The target was a DUF72 domain-containing protein from Bacteroidota.

Target sequence: MRHIRWHIGCSGFYYKEWKEVFYPKGLAQARWFDYYAQHFNTLEINNTFYRFPEPTLFQNWYSKAPDHFCFSVKVPRIVTHLQKFKETEQVLGDFYLLAKEGLKEKLGAILFQLPPSLAYSETLLQNILWQMNPLYQNVIEFRHISWWRKDVFAALKQANVCFCGVSFPGLISDAVVDLSFAYYRFHGVPKLYHSAYSESFIERIAAQMAASTVNEAFVYFNNTASAAALHNAKYLQTLIATHS

Starting binder sequence: DDDELEAFLKDQAIDILLEKAKEKMKELGLKENDDHFNKKLEEVEELFYSSDANAEELLKEGKDFIDSKEFKEFL

Predicted starting complex, target first:
């Protein structure tokens, strides 16, 4: 029987919208991560995107998380959006090191999300790949449809970089499953960050991974502006437990 | 080429507006860099990317939006 190591969780966890829907009445906010970690085995850390992390950020996450918990981390916006991979070698190298030293064996994937203004360019692709450290599980999420092309898939596969699957308005929603690991983000469609996913949609994505040679799957629900992310993530957990 | 310049200018406008939005959100009492703060900022960022406005229009309209009652209620 084929075994996939599933990491199923959310993009962040500290949401007031989850109060008394997920977090029990009276649970102190300081205990919310402990409660989240009882229900999910991974977290996508996104607060590194809008603010370059201090070393203590990752060290604190490491100490709080249970054994076997993993964190995927989002590359800072200064790399992907502000400088757009120009003169970013040092700051990206510093980020990799901080993440590895702080999170150690709990470090999952490194997520590079690009802005929608960056359309396909072979020069840009090669510059991005040159800056990625191949010792890490690198994931790239495109927001311009021009990147969905065979030569991009081939170049990323050759570099062992995961093409991030996304459910996002206006983009192709299929998972990309051509490596030993896959990464998928559910952003909420049609109402971005809000909409719940149907069971059949989640089943289709899970089936694409199960029908592949993928050994490890990272799946994050970013429709966190409501309880939809929680319900959808719990459904996927139930789905994979039933079929294993 | 002119399209590339406009895209660059629009991205710079968005970067400026996001810093302004962060400042306003902090003034309104939101805790910087927690998940709720960053989710709201992510929603605002995508609103700006989805706009058909050019860089100059977006900068003006975005500043007005950030200062509006609508923005406060959105948060």
């Amino acid at each position: 029987m084929r075994h996939i190591r599933w990491h199923i969780g959310c993009s962040g966890f500290y949401y007031k919208e989850w109060k008394e829907v997920f977090y029990p009445k009276g649970l102190a906010q300081a205990r919310w991560f402990d409660y989240y970690a009882q229900h999910f085995n991974t977290l996508e850390i996104n607060n590194t995107f809008y603010r370059f992390p201090e070393p203590t950020l990752f060290q604190n996450w490491y100490s709080k998380a249970p054994d076997h918990f993993c964190f995927s981390v989002k590359v800072p916006r200064i790399v992907t959006h502000l400088q757009k991979f120009k003169e970013t070698e040092q700051v990206l190298g510093d980020f990799y090191l901080l993440a590895k030293e702080g999170l150690k064996e709990k470090l999952g994937a490194i997520l590079f999300q690009l802005p929608p203004s960056l359309a396909y360019s072979e020069t840009l692709l090669q510059n991005i790949l040159w800056q990625m450290n191949p010792l890490y599980q690198n994931v790239i999420e495109f927001r311009h449809i021009s990147w969905w092309r065979k030569d991009v898939f081939a170049a990323l596969k050759q570099a062992n970089v995961c093409f991030c699957g996304v459910s996002f308005p206006g983009l192709i929603s299929d998972a990309v499953v051509d490596l030993s690991f896959a990464y998928y983000r559910f952003h909420g469609v049609p109402k971005l960050y809000h909409s719940a996913y149907s069971e059949s949609f989640i089943e289709r994505i899970a089936a694409q991974m199960a029908a592949s040679t993928v050994n490890e799957a990272f799946v994050y629900f970013n429709n966190t502006a409501s309880a939809a992310a929680l319900h959808n993530a719990k459904y996927l957990q139930t789905l994979i437990a039933t079929h294993s | 080429d002119d399209d590339e310049l406009e895209a660059f200018l629009k991205d710079q406008a968005i970067d400026i507006l996001l810093e302004k939005a962060k400042e306003k959100m902090k003034e309104l009492g939101l805790k910087e860099n927690d998940d709720h703060f960053n989710k709201k900022l992510e929603e605002v960022e995508e609103l700006f990317y989805s706009s058909d406005a050019n860089a100059e229009e977006l900068l003006k309209e975005g500043k007005d939006f950030i200062d509006s009652k609508e923005f406060k209620e959105f948060l």

All structures and changes in binding described here came from prediction, and none was measured.

## Step 1: Positions 18 and 33

Isoleucine in place of the binder's Leu18, with glycine in place of Asn33, was predicted to weaken binding. Leu18, in helix 1, had only grazed target Arg77, whereas isoleucine packed against Arg77 and Tyr50. Loop residue 33 traded packing on target Arg51 for a backbone hydrogen bond to Asn47. Elsewhere, hydrogen bonds to target Tyr14, Tyr193 and His194 disappeared, perhaps outweighing the gains. The starting design remained the template, the best so far and the basis for the next swap.

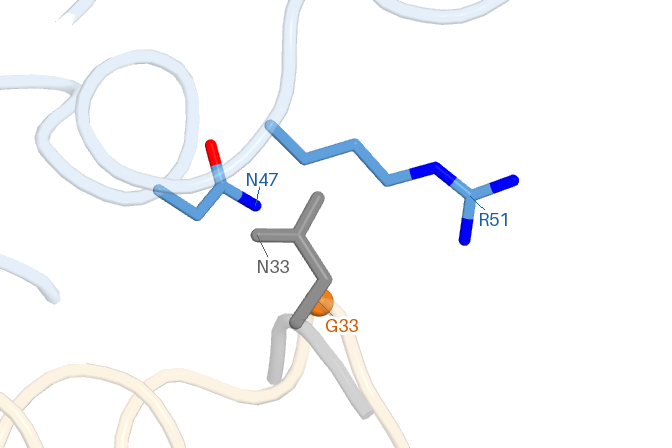
Glycine in place of Asn33 near target Asn47 and Arg51, with the old side chain gray, the new one orange and target residues blue. These views use one predicted model apiece and draw its polar contacts as dashes; some don't hold up in repeat predictions, and the text doesn't count them.

## Step 2: Positions 34 and 36

With threonine in place of Asp34 and tyrosine in place of His36, predicted affinity was far lower. Both original residues, at the entry to helix 2, had met target Tyr14: Asp34 by packing and His36 through a hydrogen bond between backbones. The variant could not be placed reliably on the target, leaving the cause unclear, and was dropped.

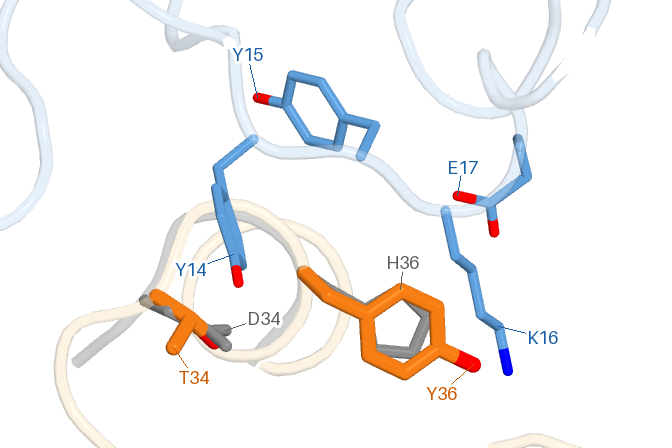
Threonine in place of Asp34 and tyrosine in place of His36, overlaid on the template's pose near target Tyr14, Tyr15, Lys16 and Glu17.

## Step 3: Positions 15 and 46

Isoleucine in place of Asp15 and phenylalanine in place of Glu46 were together computed to be unfavorable. The new side chains still packed on target Leu82 and on Phe168 and Leu192, respectively, but could not form the acids' salt bridges to Arg77 and Arg143. Binder Glu45 also let go of target Tyr50 and Arg77, although Glu19 picked up the arginine. Lost charge pairing may have been the cost. Neither swap was kept.

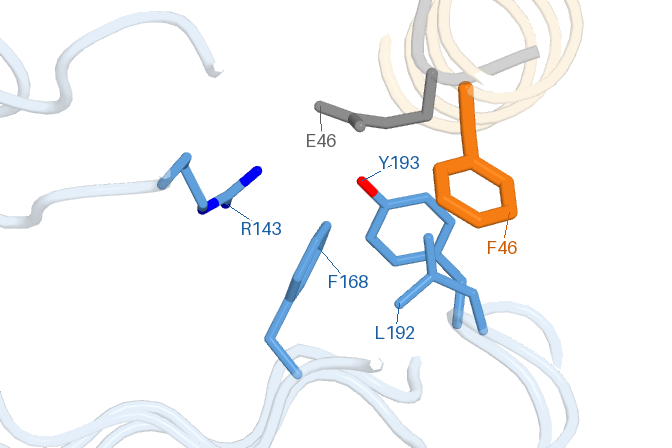
Phenylalanine in place of Glu46, with target Arg143, Phe168, Leu192 and Tyr193.

## Step 4: Position 73

Aspartate in place of Glu73 was predicted to be neutral. This helix 4 position made no lasting contact with the target in either form, so shortening the acid presumably mattered little. The template kept glutamate.

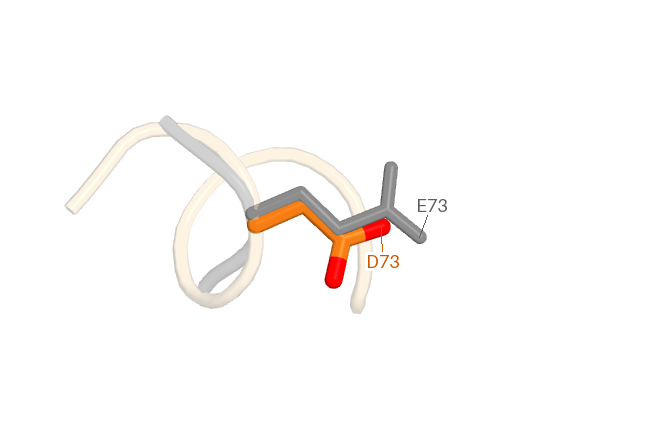
Aspartate in place of Glu73, with no target residue near enough to show.

## Step 5: Position 18

On its own, isoleucine in place of Leu18 was predicted to weaken binding greatly. Leucine's faint touch on target Arg77 vanished, as did the hydrogen bond from binder Glu43 to target His194. These small changes hardly explained so large an effect, although isoleucine, branching close to the backbone, generally suits helices less well. The swap was discarded, and may also have accounted for the loss in step 1.

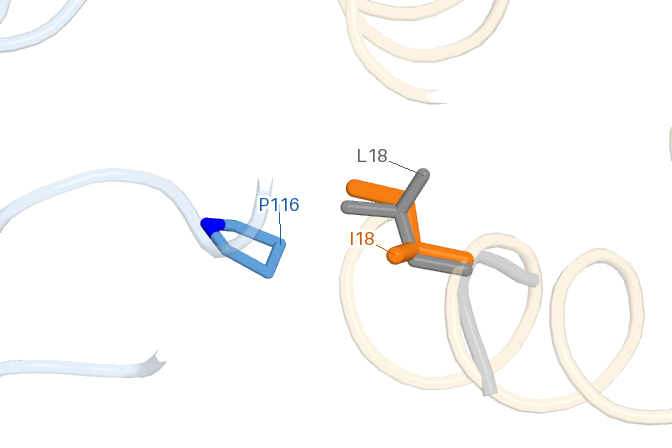
Isoleucine in place of Leu18, with the old binder overlaid on the new pose and target Pro116 shown.

## Step 6: Positions 35 and 46

Serine in place of Asp35, with glutamine in place of Glu46, left predicted affinity about the same. Asp35 had nestled against target Gly12, Tyr14 and Tyr15 and hydrogen-bonded to the backbone of Phe13 and Tyr14. Serine made no stable contact, and Gln46 merely brushed target Lys84. Because the binder adopted a different pose, the tie said little about either acid's value in the original arrangement. The template stood.

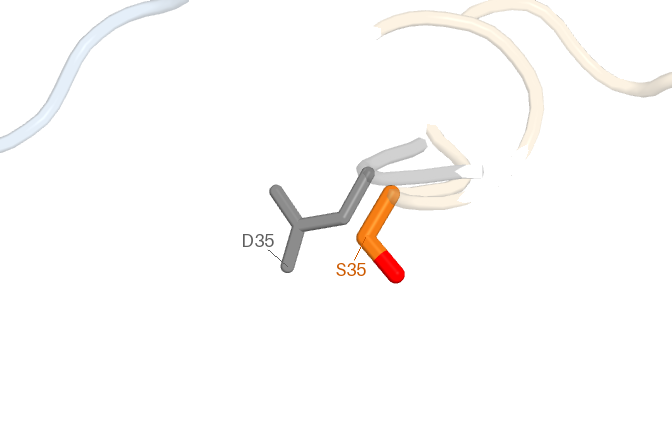
Serine in place of Asp35, with the old binder overlaid on the new pose and no target residue near enough to show.

## Step 7: Position 38

Serine in place of Asn38 was predicted to strengthen binding greatly. In helix 2, asparagine had leaned on target Tyr50, while the smaller serine packed against Asn47. Binder Asn33 gained a backbone hydrogen bond to target Asn47, and its packing on Arg51 became a hydrogen bond. The change at 38 plausibly let the preceding loop settle into a better fit. This variant became the template.

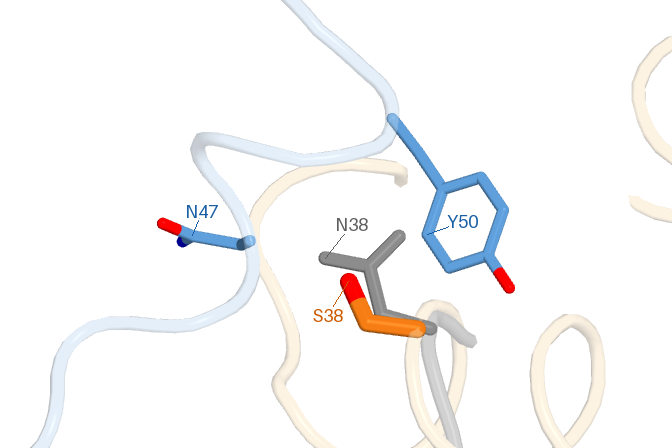
Serine in place of Asn38, with target Asn47 and Tyr50.

## Step 8: Position 18

Glutamate in place of Leu18 was computed to be strongly unfavorable. Leucine now packed on target Arg77. Glutamate touched both Arg77 and Tyr50, but formed no salt bridge with the arginine. The added contacts did not explain the outcome, though an unpaired charge in a position suited to leucine could have been costly. Leucine stayed.

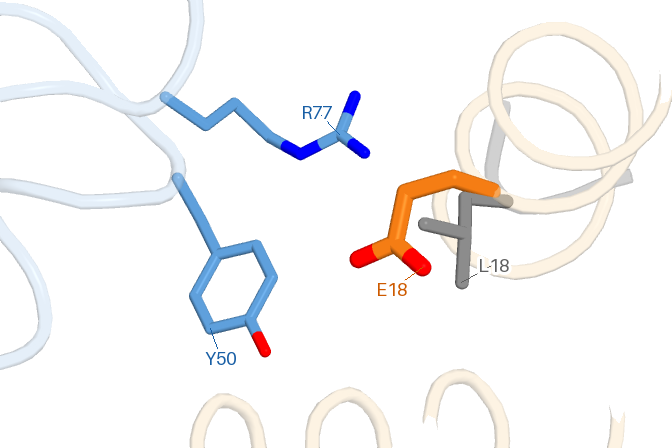
Glutamate in place of Leu18, with target Tyr50 and Arg77.

## Step 9: Positions 36 and 45

Predicted affinity fell steeply with arginine in place of His36 and tryptophan in place of Glu45. Arg36 turned a hydrogen bond with target Glu17 into a salt bridge, but lost the backbone link to Tyr14. Trp45 rested on target Pro116, abandoning glutamate's hydrogen bond to Tyr50 and salt bridge to Arg77. Hydrogen bonds to target Arg51, Asn222 and His194 also went. The polar network seemed broadly disturbed, though neither swap could be singled out, and both were dropped.

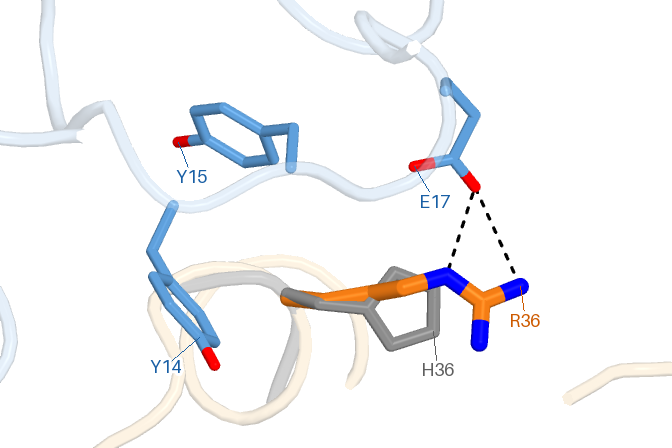
Arginine in place of His36, with target Tyr14, Tyr15 and Glu17.

## Step 10: Position 42

Isoleucine in place of Glu42 was predicted to be highly deleterious. From the middle of helix 2, glutamate had hydrogen-bonded to target Tyr193 and Asn222. Isoleucine preserved the backbone bond to Tyr50 and packed on both tyrosines, but its hydrocarbon side chain could not accept hydrogen bonds. The site apparently needed a polar acceptor, and the template retained Glu42.

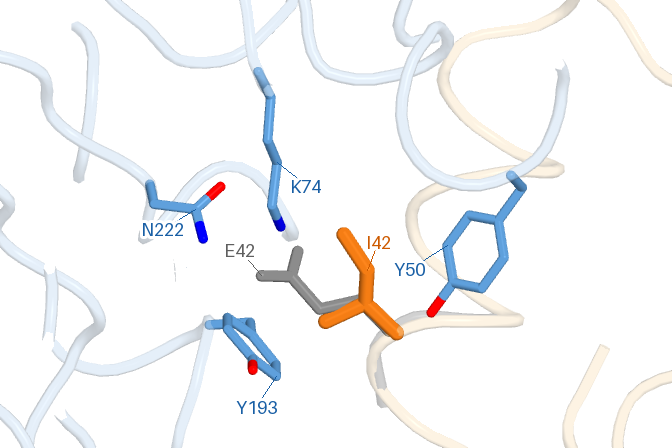
Isoleucine in place of Glu42, with target Tyr50, Lys74, Tyr193 and Asn222.

## Step 11: Position 18

Phenylalanine in place of Leu18 gave a much lower predicted affinity. The ring reached target Tyr50 as well as Arg77, but binder Ser38 moved from target Asn47 to Tyr50, and the backbone bonds from Asn33 to target Asn47 and His36 to target Tyr14 were lost. Since branched, charged and aromatic replacements had all fared poorly, leucine's particular shape may have helped seat the binder. The template was unchanged.

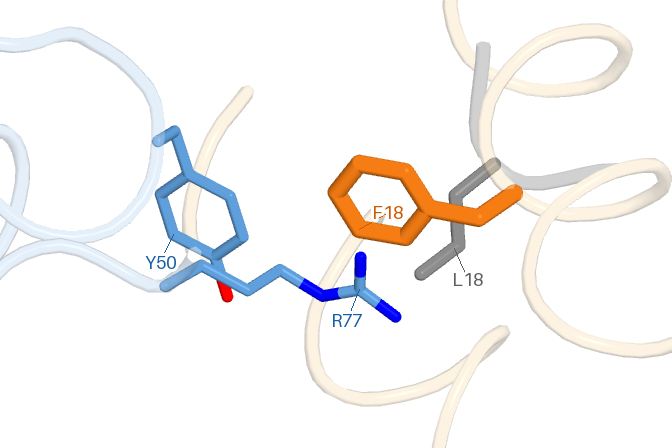
Phenylalanine in place of Leu18, with target Tyr50 and Arg77.

## Step 12: Positions 33 and 43

Glutamate in place of Asn33, together with isoleucine in place of Glu43, was predicted to be beneficial. Glu33 kept the backbone bond to target Asn47 and made a salt bridge with Arg51 where asparagine had made a hydrogen bond. Ile43 gave up the hydrogen bond to target His194 but still packed on Tyr193, an aromatic surface suited to a nonpolar neighbor. Either swap could have supplied the gain, and both entered the template.

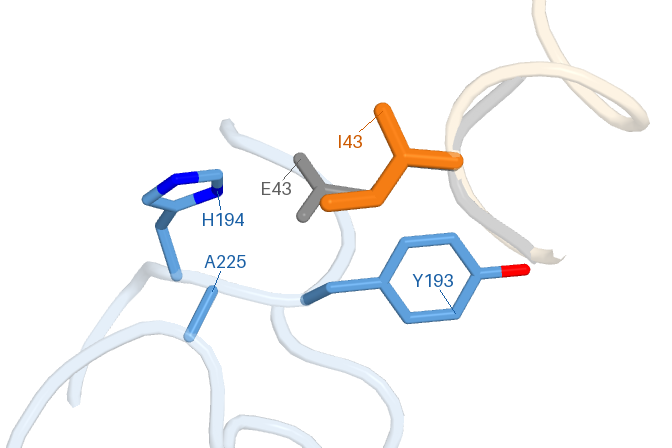
Isoleucine in place of Glu43, with target Tyr193, His194 and Ala225.

## Step 13: Position 11

A large drop in predicted affinity followed from phenylalanine in place of Asp11. The helix 1 aspartate had formed a salt bridge with target Lys84 and a hydrogen bond with Ser117. Phenylalanine could do neither and found no persistent contact of its own, while binder Glu46 slipped off target Phe168. This suggested that Asp11 was a polar anchor, and it was retained.

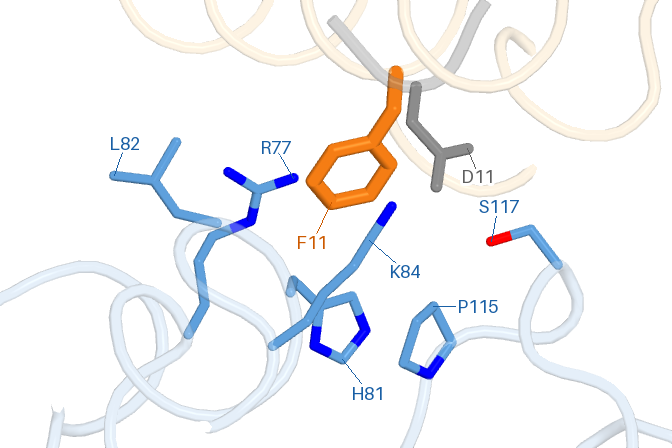
Phenylalanine in place of Asp11, with target Arg77, His81, Leu82, Lys84, Pro115 and Ser117.

## Step 14: Positions 41 and 46

Methionine in place of Leu41 and arginine in place of Glu46 were jointly predicted to weaken binding severely. The binder changed pose: residue 41 left target Tyr50 for Pro116 and Ser117, and residue 46 left Phe168 and Leu192 without finding another partner. A positive charge near target Arg143 may have been unwelcome, but the two effects could not be separated. Neither swap was carried forward.

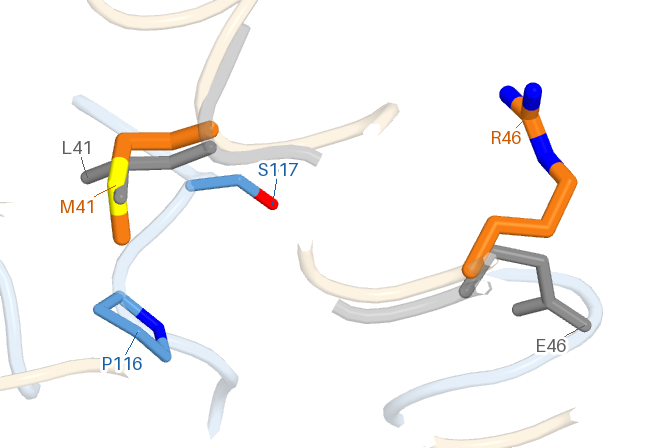
Methionine in place of Leu41 and arginine in place of Glu46, with the old binder overlaid on the new pose and target Pro116 and Ser117 shown.

## Step 15: Positions 18 and 42

Phenylalanine in place of Leu18, combined with lysine in place of Glu42, was computed to be very unfavorable. No dependable pose emerged to show what became of Leu18's packing on target Arg77 or Glu42's bond to Asn222. Phenylalanine had already been costly alone, so lysine's share remained unknown. The pair was discarded.

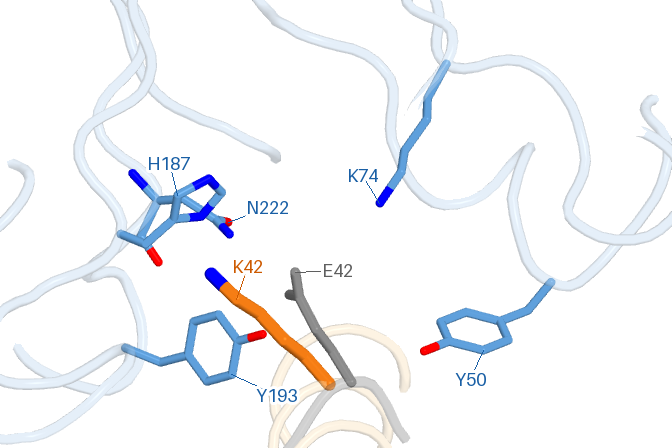
Lysine in place of Glu42, overlaid on the template's pose near target Tyr50, Lys74, His187, Tyr193 and Asn222.

## Step 16: Positions 15 and 42

With leucine in place of Asp15 and arginine in place of Glu42, binding was predicted to be far weaker. The pose was again uncertain. Leucine could not reproduce the salt bridge to target Arg77, and arginine put a positive hydrogen-bond donor where an acid had sat near target Lys74. Either change might have been responsible, and the template kept both acids.

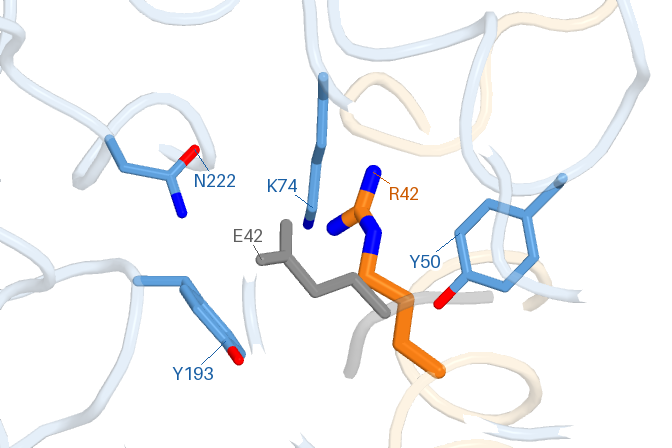
Arginine in place of Glu42, overlaid on the template's pose near target Tyr50, Lys74, Tyr193 and Asn222.

## Step 17: Position 38

Threonine in place of Ser38 was predicted to have little effect on binding. Larger by a methyl group, it kept the packing on target Asn47 and also touched Asn46 and Tyr50, while binder Glu46 lost contact with target Phe168. Either small hydroxyl side chain seemed to fit. Serine stayed.

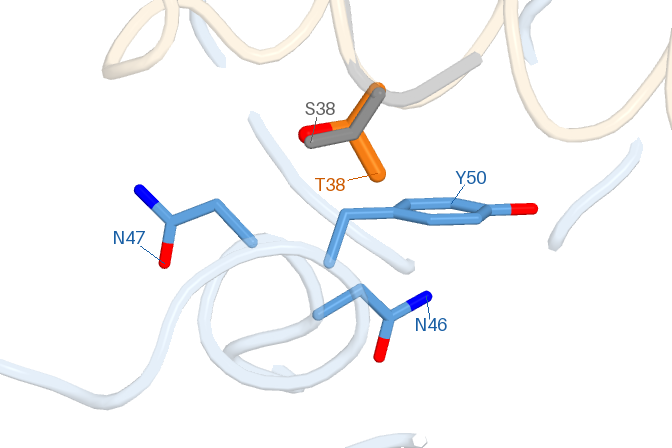
Threonine in place of Ser38, with target Asn46, Asn47 and Tyr50.

## The final design

The best design was the template from step 12, carrying Glu33, Ser38 and Ile43. Its interface was modelled with confidence, and its predicted affinity was far higher than the starting design's.

Final sequence: DDDELEAFLKDQAIDILLEKAKEKMKELGLKEEDDHFSKKLEIVEELFYSSDANAEELLKEGKDFIDSKEFKEFL

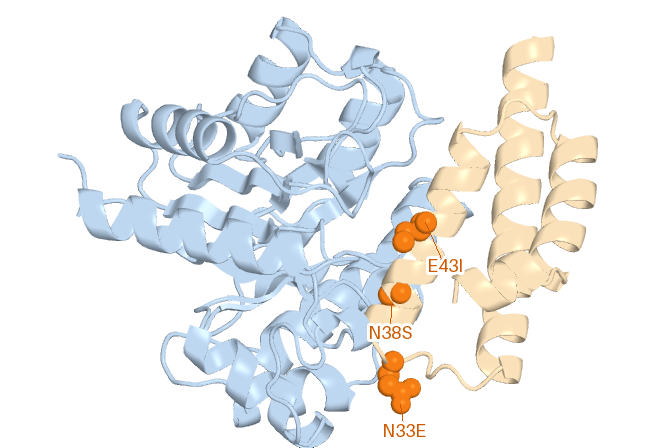
The final complex, with the target pale blue, the binder pale orange and side chains that differ from the start as orange spheres.

The predictions favored a binder whose second helix carried most of the interface, supported by helix 1 and the connecting loop. The clearest preferences were for serine or threonine at 38 beside target Asn47, aspartate at 11 facing Lys84 and Ser117, glutamate at 42 reaching Asn222, and leucine at 18 beside Arg77. Glutamate at 33, paired with target Arg51, and isoleucine at 43, against Tyr193, were favored as a pair.

Support was less direct for acids at 15 and 45 facing target Arg77, Asp34 and His36 along Tyr14, Leu41 on Tyr50, and Glu46 against Phe168 and Leu192, since these changed only alongside other swaps. In the modelled interface, binder Asp35 also bonded to the backbone of target Phe13 and Tyr14, and the untested Lys39 bonded to Asn222 and Thr224.

The predictions argued against replacing Leu18, against hydrophobic side chains at 11 or 42 and, more tentatively, against positive charges at 42 or 46. Extra packing alone was a poor guide, and the favored designs preserved the polar anchors while refining the fit around target Asn47, Arg51 and Tyr193.